# Editing an antibody against a WYL domain-containing protein

## The starting design

Let's begin with the starting design, an antibody Fv that sat across loops and strands of its target, a WYL domain-containing protein from Aliidiomarina haloalkalitolerans. Every structure and binding effect here was computed, and none was measured.

The starting antibody, numbered sequentially along each chain: VH: EVQLVQSGAEVKKPGSSVKVSCKASGYDVTYSLMHWVRQAPGQGLEWIGYINPKYGSTKYAQKFQGRVTLTSDKSTSTAYMELSSLRSEDTAVYYCARAYNQGYIMDVWGQGTTVTVSS VL: DIQMTQSPSSLSASVGDRVTITCRASEHIEKQLSWYQQKPGKVPKLLIYNANILEEGVPSRFSGSGSGTDFTLTISSLQPEDVATYYCQHGYNNRITFGQGTRLEIK

The target: MTGDVSVFAISTKTKPLRAMSFPYHSTEAWLGFGCTSDSEWIFLGFSSTPNLNRTELLDGFNRIKTRARFNESVVDVVLTQRWGSSFLHFSEPKRITPRIIQSNTFLIELNWHRQDNVHFEINLTGSAAAIEQARTQCGSIAK

Structure prediction before any mutation:
């Protein structure tokens, strides 16, 4: 209970490259890294719950297959979303984290309900230092 | 245009079963859930369960567990609800409703099927 | 199961009035709440999802707010066509429950 401490490193918030229409016109996104003493994860946070087209609906969550770009490198990514959650979690954090550390720019494509494809560009400058600091703090919890 | 078209009204005797169909059109059913909801005369909405047409998996409200069976046929884009051991309290309008995106958001509803259980 | 309690059970208001309907969950449901409108003799229609997101085609006089356990549907200026029963519904932890409904009439 009180021993379940999580440490986070998060990016600044950003609006989509092209504005979304009502009711999503104020939506912002950010990228986050979280850890405990024995786990790490990568997620996207949103100020409004993402409602995405053509997702795989499972029992209580969605699986999202899409494309992301780290600097100039485009990769396919898989994310999960609990129903109603404002967070999308990367299914392969061990594959994604090194790319975040090595990149200054991240772009994600999301097919948003009634908005077509929407792109969020997130500044990753300083991500290596922020993630290392979080990992150090999480390593200190290992007691 | 997304549409859900249900089968016609049924009159049933206590102890029998009823099977209501819901034919979907205008979208790919494998990207959605199909919910079933009923409404007794003068009463509120009551959730029965859902089916995932892609996998055939179901979830039922505890009240209906053991009496309801949800099925689907992907080739005809049709979902079915079968309710057994009917009682007079089962007299209601039965709706199918599509869940889009988050699985709990019922954005398109069928026209309803009236089921009357009387002796 | 999570119970959803709506207040009031019924109300009458005049055209142009601000109308507020509340929905209380017995447990914390984050923002996993939808509002539906059912006009007399019609099928239910989605108004709002994720607590505060307006469905396409729904007039902007409708709005939703809340998170956790207390949620509100507001009609900023009541119109004659808003005569209906309004239902909240949660989907938290892959469970579905409707509120008992609020019947809205015009004075």

The heavy chain lay along the target stretch from R54 to D59, and its third binding loop, CDR-H3, reached target N51 and Q81. The light chain covered target F22 to Y24 and formed salt bridges with target R82 and R114. Both chains met at target W83.

## Light-chain E to Y at position 30

The first design changed light-chain E to Y at position 30, and the prediction classed it as affinity-neutral. This CDR-L1 glutamate had formed a salt bridge with target R82, whereas tyrosine found no lasting partner. Apparently the bridge contributed little. The starting design remained the running best.

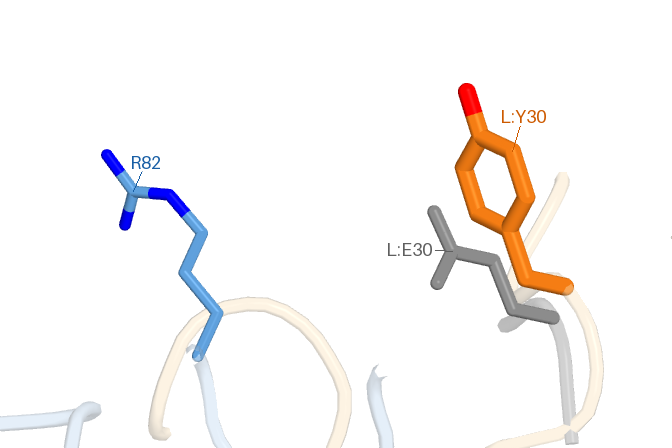
Light-chain E to Y at position 30 near target R82, with the old side chain gray, the new one orange and target residues blue. Only one of the repeated predictions is pictured each time, with dashes for its possible hydrogen bonds; the text goes by what most predictions agree on, which may be fewer bonds.

## Heavy-chain Y to N at position 55; light-chain E to F at 30 and N to G at 50

With these three edits, the complex was predicted to form about as readily. Heavy-chain Y55, in CDR-H2, had touched target E56 and L58, while light-chain E30 and N50 had met target R82 and T49, respectively. No replacement held a steady contact, which suggested that those interactions were dispensable here. The edits were not kept.

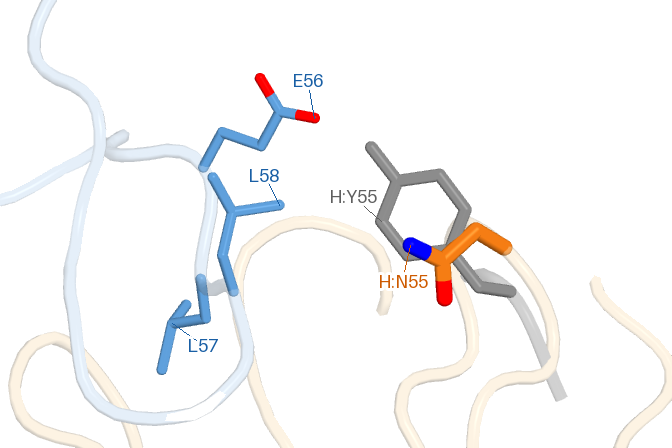
Heavy-chain Y to N at position 55, with target E56, L57 and L58.

## Heavy-chain Y to K at position 31, Y to H at 50 and N to Y at 52

This trio seemed to diminish predicted affinity greatly. Heavy-chain Y31 had rested against target R54, and heavy-chain Y50 and N52 had hydrogen-bonded to target D59 and the L57 backbone. The edited antibody could not be placed reliably, so we cannot single out a cause.

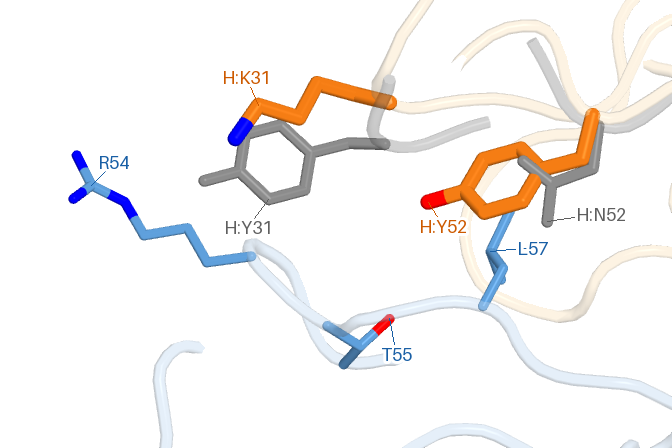
Heavy-chain Y to K at position 31 and N to Y at 52, with target R54, T55 and L57.

## Heavy-chain Y to F at position 31 and G to E at 103; light-chain E to Q at 56

If tested, this design was expected to come out far behind the running best. It removed the charge that light-chain E56 had paired with target R114, and put glutamate where heavy-chain G103 had grazed target L57 and W83. A charge may be unwelcome beside those hydrophobic residues, but with three edits and no dependable structure, that remained a guess.

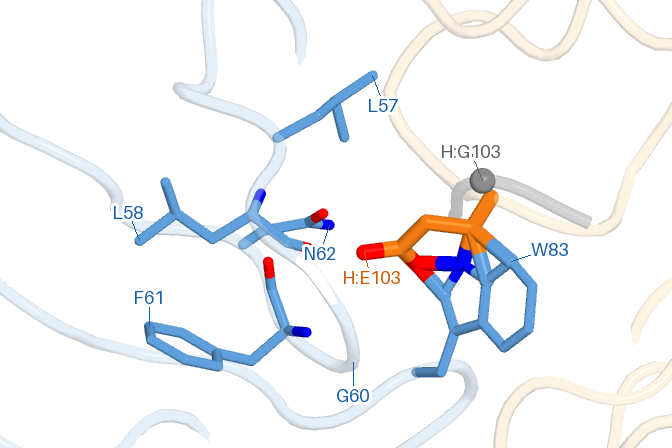
Heavy-chain G to E at position 103, with target residues including L57, N62 and W83.

## Light-chain E to D at position 30

To sum up this edit, predicted binding moved in neither direction. Aspartate kept the charge but had less reach, and the salt bridge to target R82 disappeared. As with tyrosine, losing it seemed to cost little, and the running best stood.

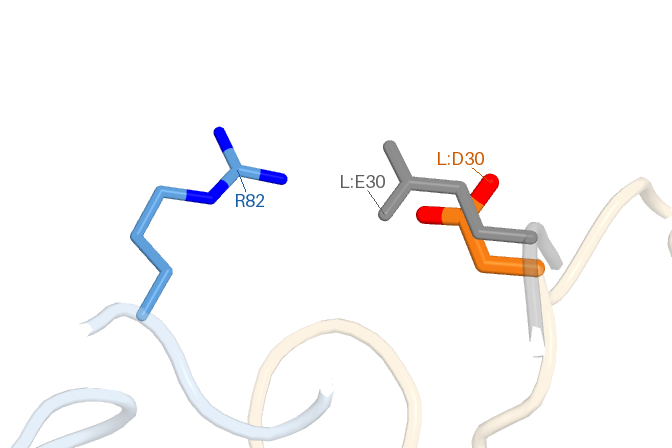
Light-chain E to D at position 30, with target R82.

## Light-chain Y to W at position 49

The tryptophan form was predicted to grip the target more tightly. This framework tyrosine had hydrogen-bonded to target Y24 and leaned on target N51. Tryptophan gave up the bond but covered both target T49 and N51, and neighbouring light-chain N50 gained hydrogen bonds to target T49 and the G84 backbone. The broader ring may have seated this edge better. This design became the running best.

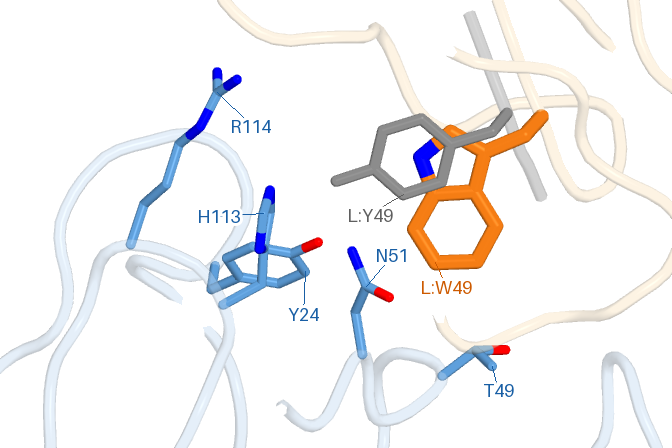
Light-chain Y to W at position 49, with target Y24, T49, N51, H113 and R114.

## Heavy-chain S to L at position 32 and G to L at 103; light-chain N to L at 50

The prediction classed these three leucines as strongly affinity-reducing. Both small heavy-chain residues had brushed target L57, and leucine could not make the side-chain hydrogen bonds available to light-chain N50 near target T49 and G84. Crowding and lost polarity were both plausible, though no trustworthy pose emerged.

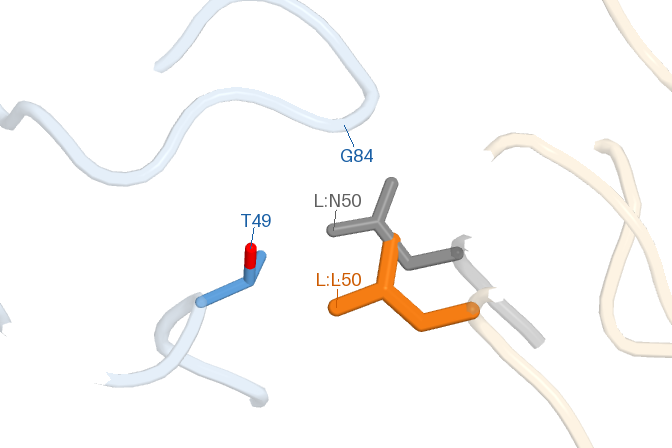
Light-chain N to L at position 50, with target T49 and G84.

## Heavy-chain S to L at position 32 and N to W at 52; light-chain I to W at 53

With these edits, the complex was expected to form far less readily. Heavy-chain N52 had bonded to the backbone of target L57, and light-chain I53 had lightly touched target P23, S48 and T49. All three replacements were larger, so space may have run short, but the antibody's placement was too uncertain to tell.

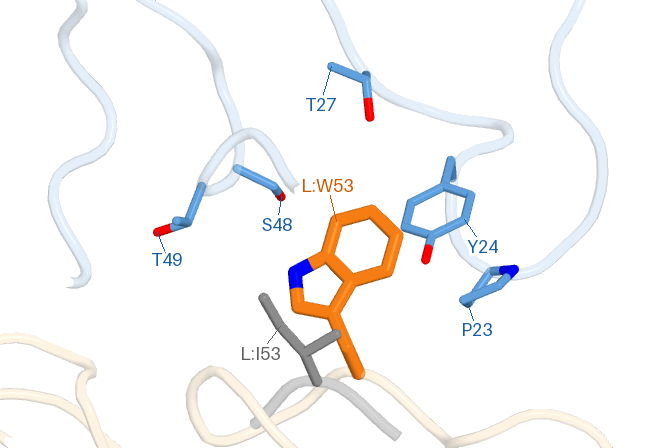
Light-chain I to W at position 53, with target P23, Y24, T27, S48 and T49.

## Light-chain Q to L at position 32

This CDR-L1 edit seemed to enhance predicted affinity. Glutamine had hydrogen-bonded to the backbone of target W83, while leucine only skimmed target W83 and G84, so the local contacts did not explain the gain. Elsewhere, heavy-chain Y50 settled against target W83, and heavy-chain N101 picked up target N53 and H113, perhaps reflecting a better overall fit. The leucine joined light-chain W49 in the running best.

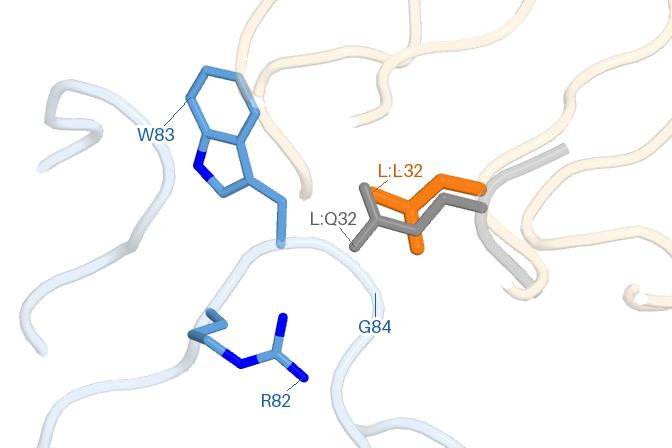
Light-chain Q to L at position 32, with target R82, W83 and G84.

## Heavy-chain Y to F at position 55

In a test, this design was expected to finish level with the running best. Without its hydroxyl, the ring lost the hydrogen bond to target E56 but still lay against target L58. That bond apparently mattered little, and the running best was unchanged.

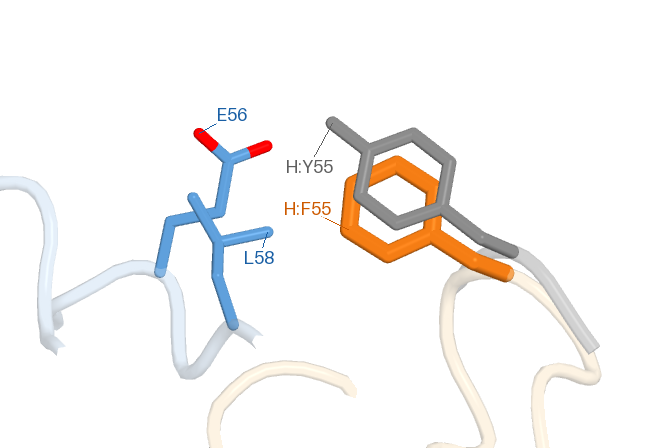
Heavy-chain Y to F at position 55, with target E56 and L58.

## Heavy-chain Y to F at position 55, Y to E at 100 and N to G at 101

For this combination, the direction of predicted binding was upward. In CDR-H3, Y100 had rested on target N53, whereas glutamate only grazed target N53, H113 and R114. Heavy-chain N101 had contacted target N51 to N53, N62 and H113; glycine made just a backbone hydrogen bond to target N53.

The pose shifted, bringing heavy-chain F55 against target T55 and E56, and heavy-chain Y31 against target N53 and N111. A slimmer, more flexible loop may have allowed this, though no single edit can take the credit. All three were carried forward.

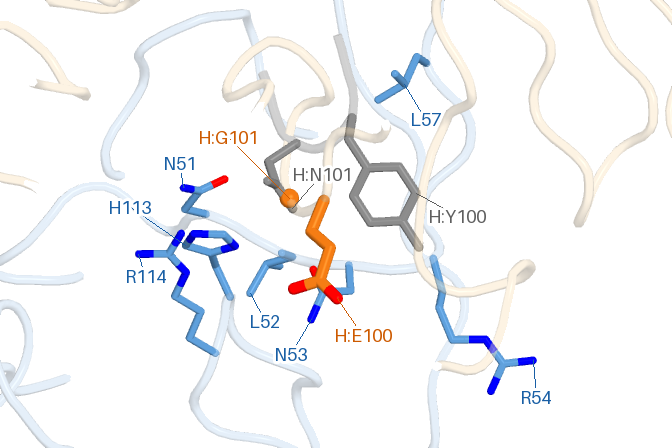
Heavy-chain N to G at position 101 and Y to E at 100, with target residues including N51, N53, H113 and R114.

## Light-chain G to Y at position 91

This form was predicted to grip the target less tightly. The CDR-L3 glycine had scarcely reached target W83, and tyrosine packed against it. But the antibody moved, and heavy-chain Y31 lost target N53 and N111. Notice that adding a contact did not help, possibly because the extra bulk displaced the antibody.

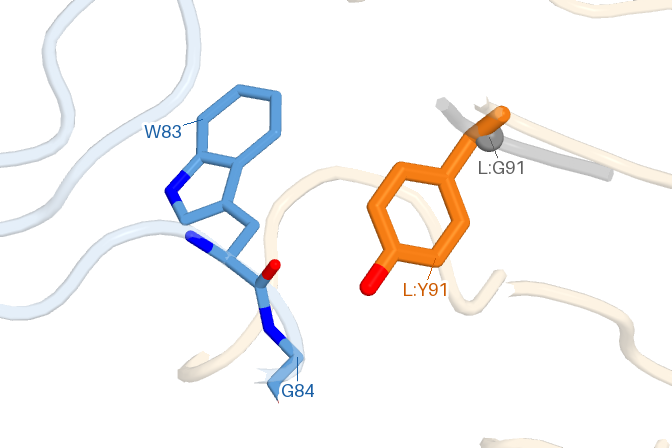
Light-chain G to Y at position 91, with target W83 and G84 and the old binder laid onto the new pose.

## Heavy-chain Y to S at position 31

This CDR-H1 edit was computed to be affinity-neutral. Serine still touched target R54 but let go of target N53 and N111. Meanwhile, target R54 gained a salt bridge with heavy-chain D28 and no longer sat close to the similarly charged heavy-chain K54. Better charge pairing may have offset the lost packing. The running best kept its tyrosine.

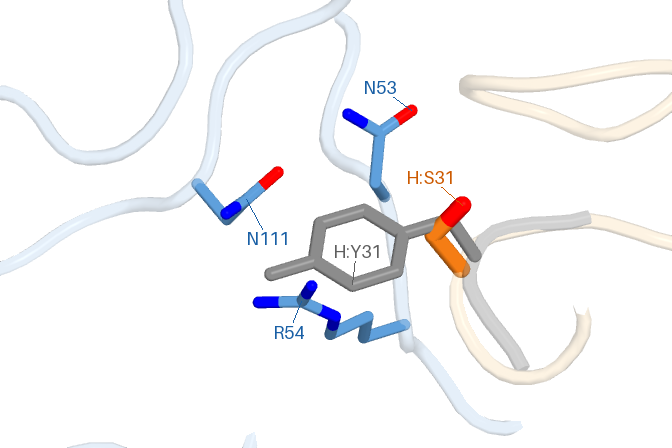
Heavy-chain Y to S at position 31, with target N53, R54 and N111.

## Heavy-chain D to W at position 107; light-chain I to L at 53 and N to D at 94

After these edits, the complex was predicted to form much less readily. Heavy-chain position 107 traded a salt bridge with target R114 for packing against target N51 and H113, and light-chain position 53 left target P23. Light-chain N94 had hydrogen-bonded to target D59; aspartate instead put two negative charges together. The pose shifted, and either change in charge could have contributed.

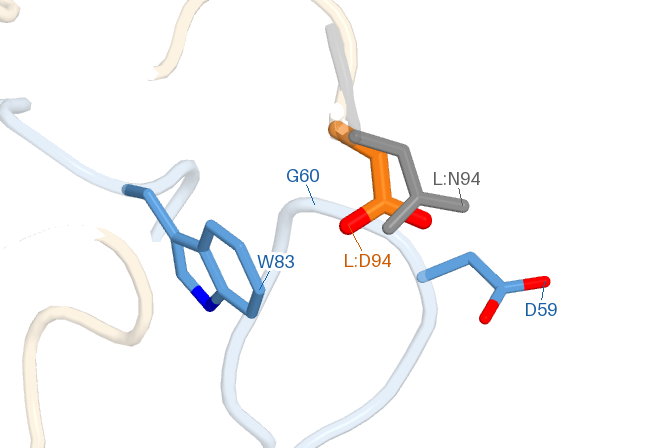
Light-chain N to D at position 94, with target D59, G60 and W83 and the old binder laid onto the new pose.

## Light-chain L to P at position 32

Proline seemed to diminish modelled affinity sharply. In the running best, the leucine lay against target W83, but proline met target G84 instead, and the antibody shifted. Proline restricts the backbone and lacks an amide hydrogen, so it may also have distorted CDR-L1.

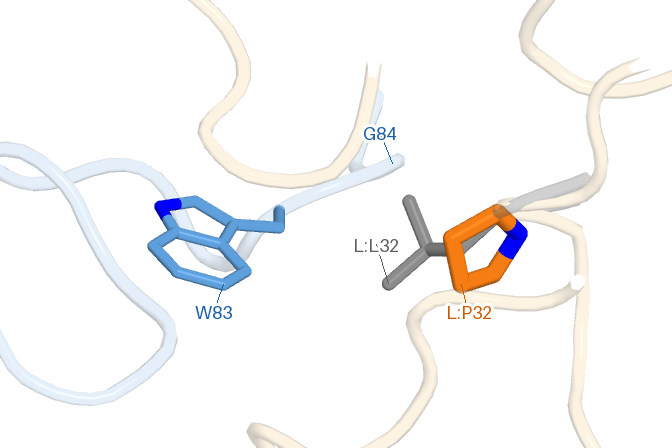
Light-chain L to P at position 32, with target W83 and G84 and the old binder laid onto the new pose.

## Heavy-chain E to L at position 100; light-chain W to Y at 49 and N to G at 94

If tested, this design was expected to fall far behind the running best. Light-chain position 49 exchanged packing against target P23, Y24 and H113 for the original tyrosine contacts. Light-chain G94 lost asparagine's hold on target L57 to D59 and W83, while heavy-chain position 100 stayed in light contact only. The pose moved, and lost light-chain packing was a plausible, unproven cause.

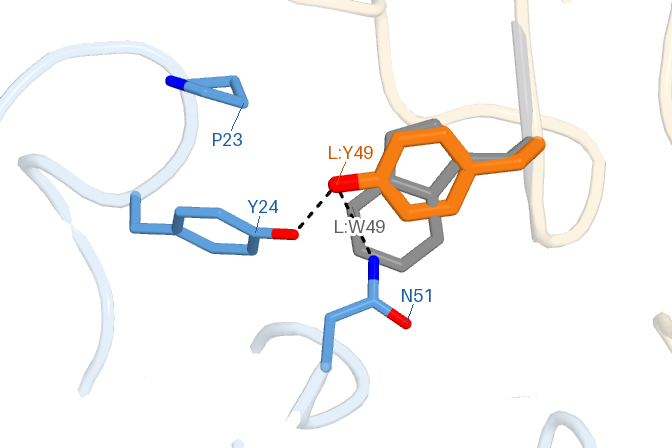
Light-chain W to Y at position 49, with target P23, Y24 and N51 and the old binder laid onto the new pose.

## Heavy-chain G to N at position 101 and D to K at 107; light-chain E to D at 55

Here predicted binding went steeply downward. Heavy-chain G101 had bonded to target N53, and both heavy-chain D107 and light-chain E55 had formed salt bridges with target R114. Reversing one charge and shortening the other side chain may have undone that pairing, although there was no reliable structure to confirm it.

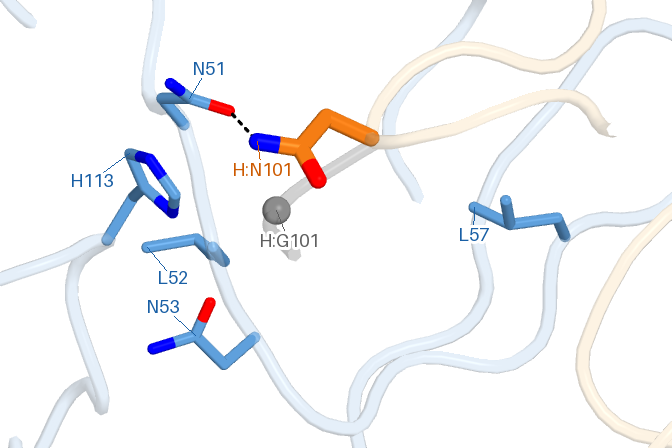
Heavy-chain G to N at position 101, with target N51, L52, N53, L57 and H113.

## The overall best design

That brings us to the best design: VH: EVQLVQSGAEVKKPGSSVKVSCKASGYDVTYSLMHWVRQAPGQGLEWIGYINPKFGSTKYAQKFQGRVTLTSDKSTSTAYMELSSLRSEDTAVYYCARAEGQGYIMDVWGQGTTVTVSS VL: DIQMTQSPSSLSASVGDRVTITCRASEHIEKLLSWYQQKPGKVPKLLIWNANILEEGVPSRFSGSGSGTDFTLTISSLQPEDVATYYCQHGYNNRITFGQGTRLEIK

It carried light-chain Y to W at position 49 and Q to L at 32, plus heavy-chain Y to F at 55, Y to E at 100 and N to G at 101. It was predicted to bind far better than the start, with a confidently modelled interface.

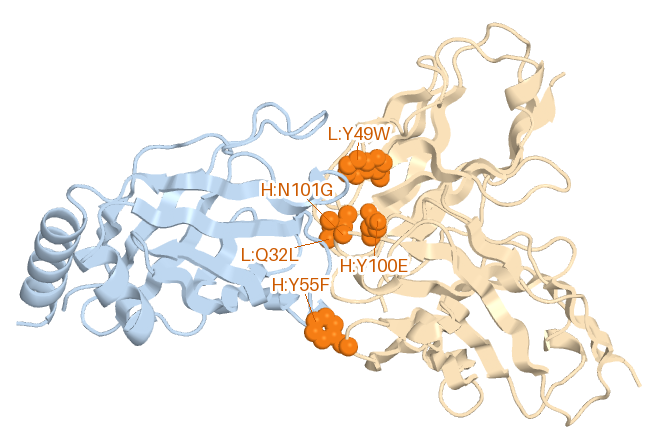
The whole final complex, with the target pale blue, the binder pale orange and side chains that differ from the start as orange spheres.

## What this target wants from a binder

So what did the predictions favor? The clearest evidence, from single edits, supported a broad aromatic ring at light-chain 49, which ended up against target P23, Y24 and H113, and leucine at light-chain 32, beside target W83. Light-chain Y92, N93 and N94 also surrounded that target tryptophan.

Grouped edits pointed, less certainly, to acidic residues at heavy-chain 107 and light-chain 55 facing target R114, a neutral hydrogen-bonding side chain at light-chain 94 facing target D59, and heavy-chain F55, E100 and G101 as a set. Light-chain 30 and heavy-chain 55 tolerated change, and heavy-chain 31 accepted serine.

The predictions disfavored proline at light-chain 32 and tyrosine at light-chain 91. They also went against every combination that enlarged heavy-chain 52 or 103 near target L57, or introduced a like charge opposite target D59 or R114.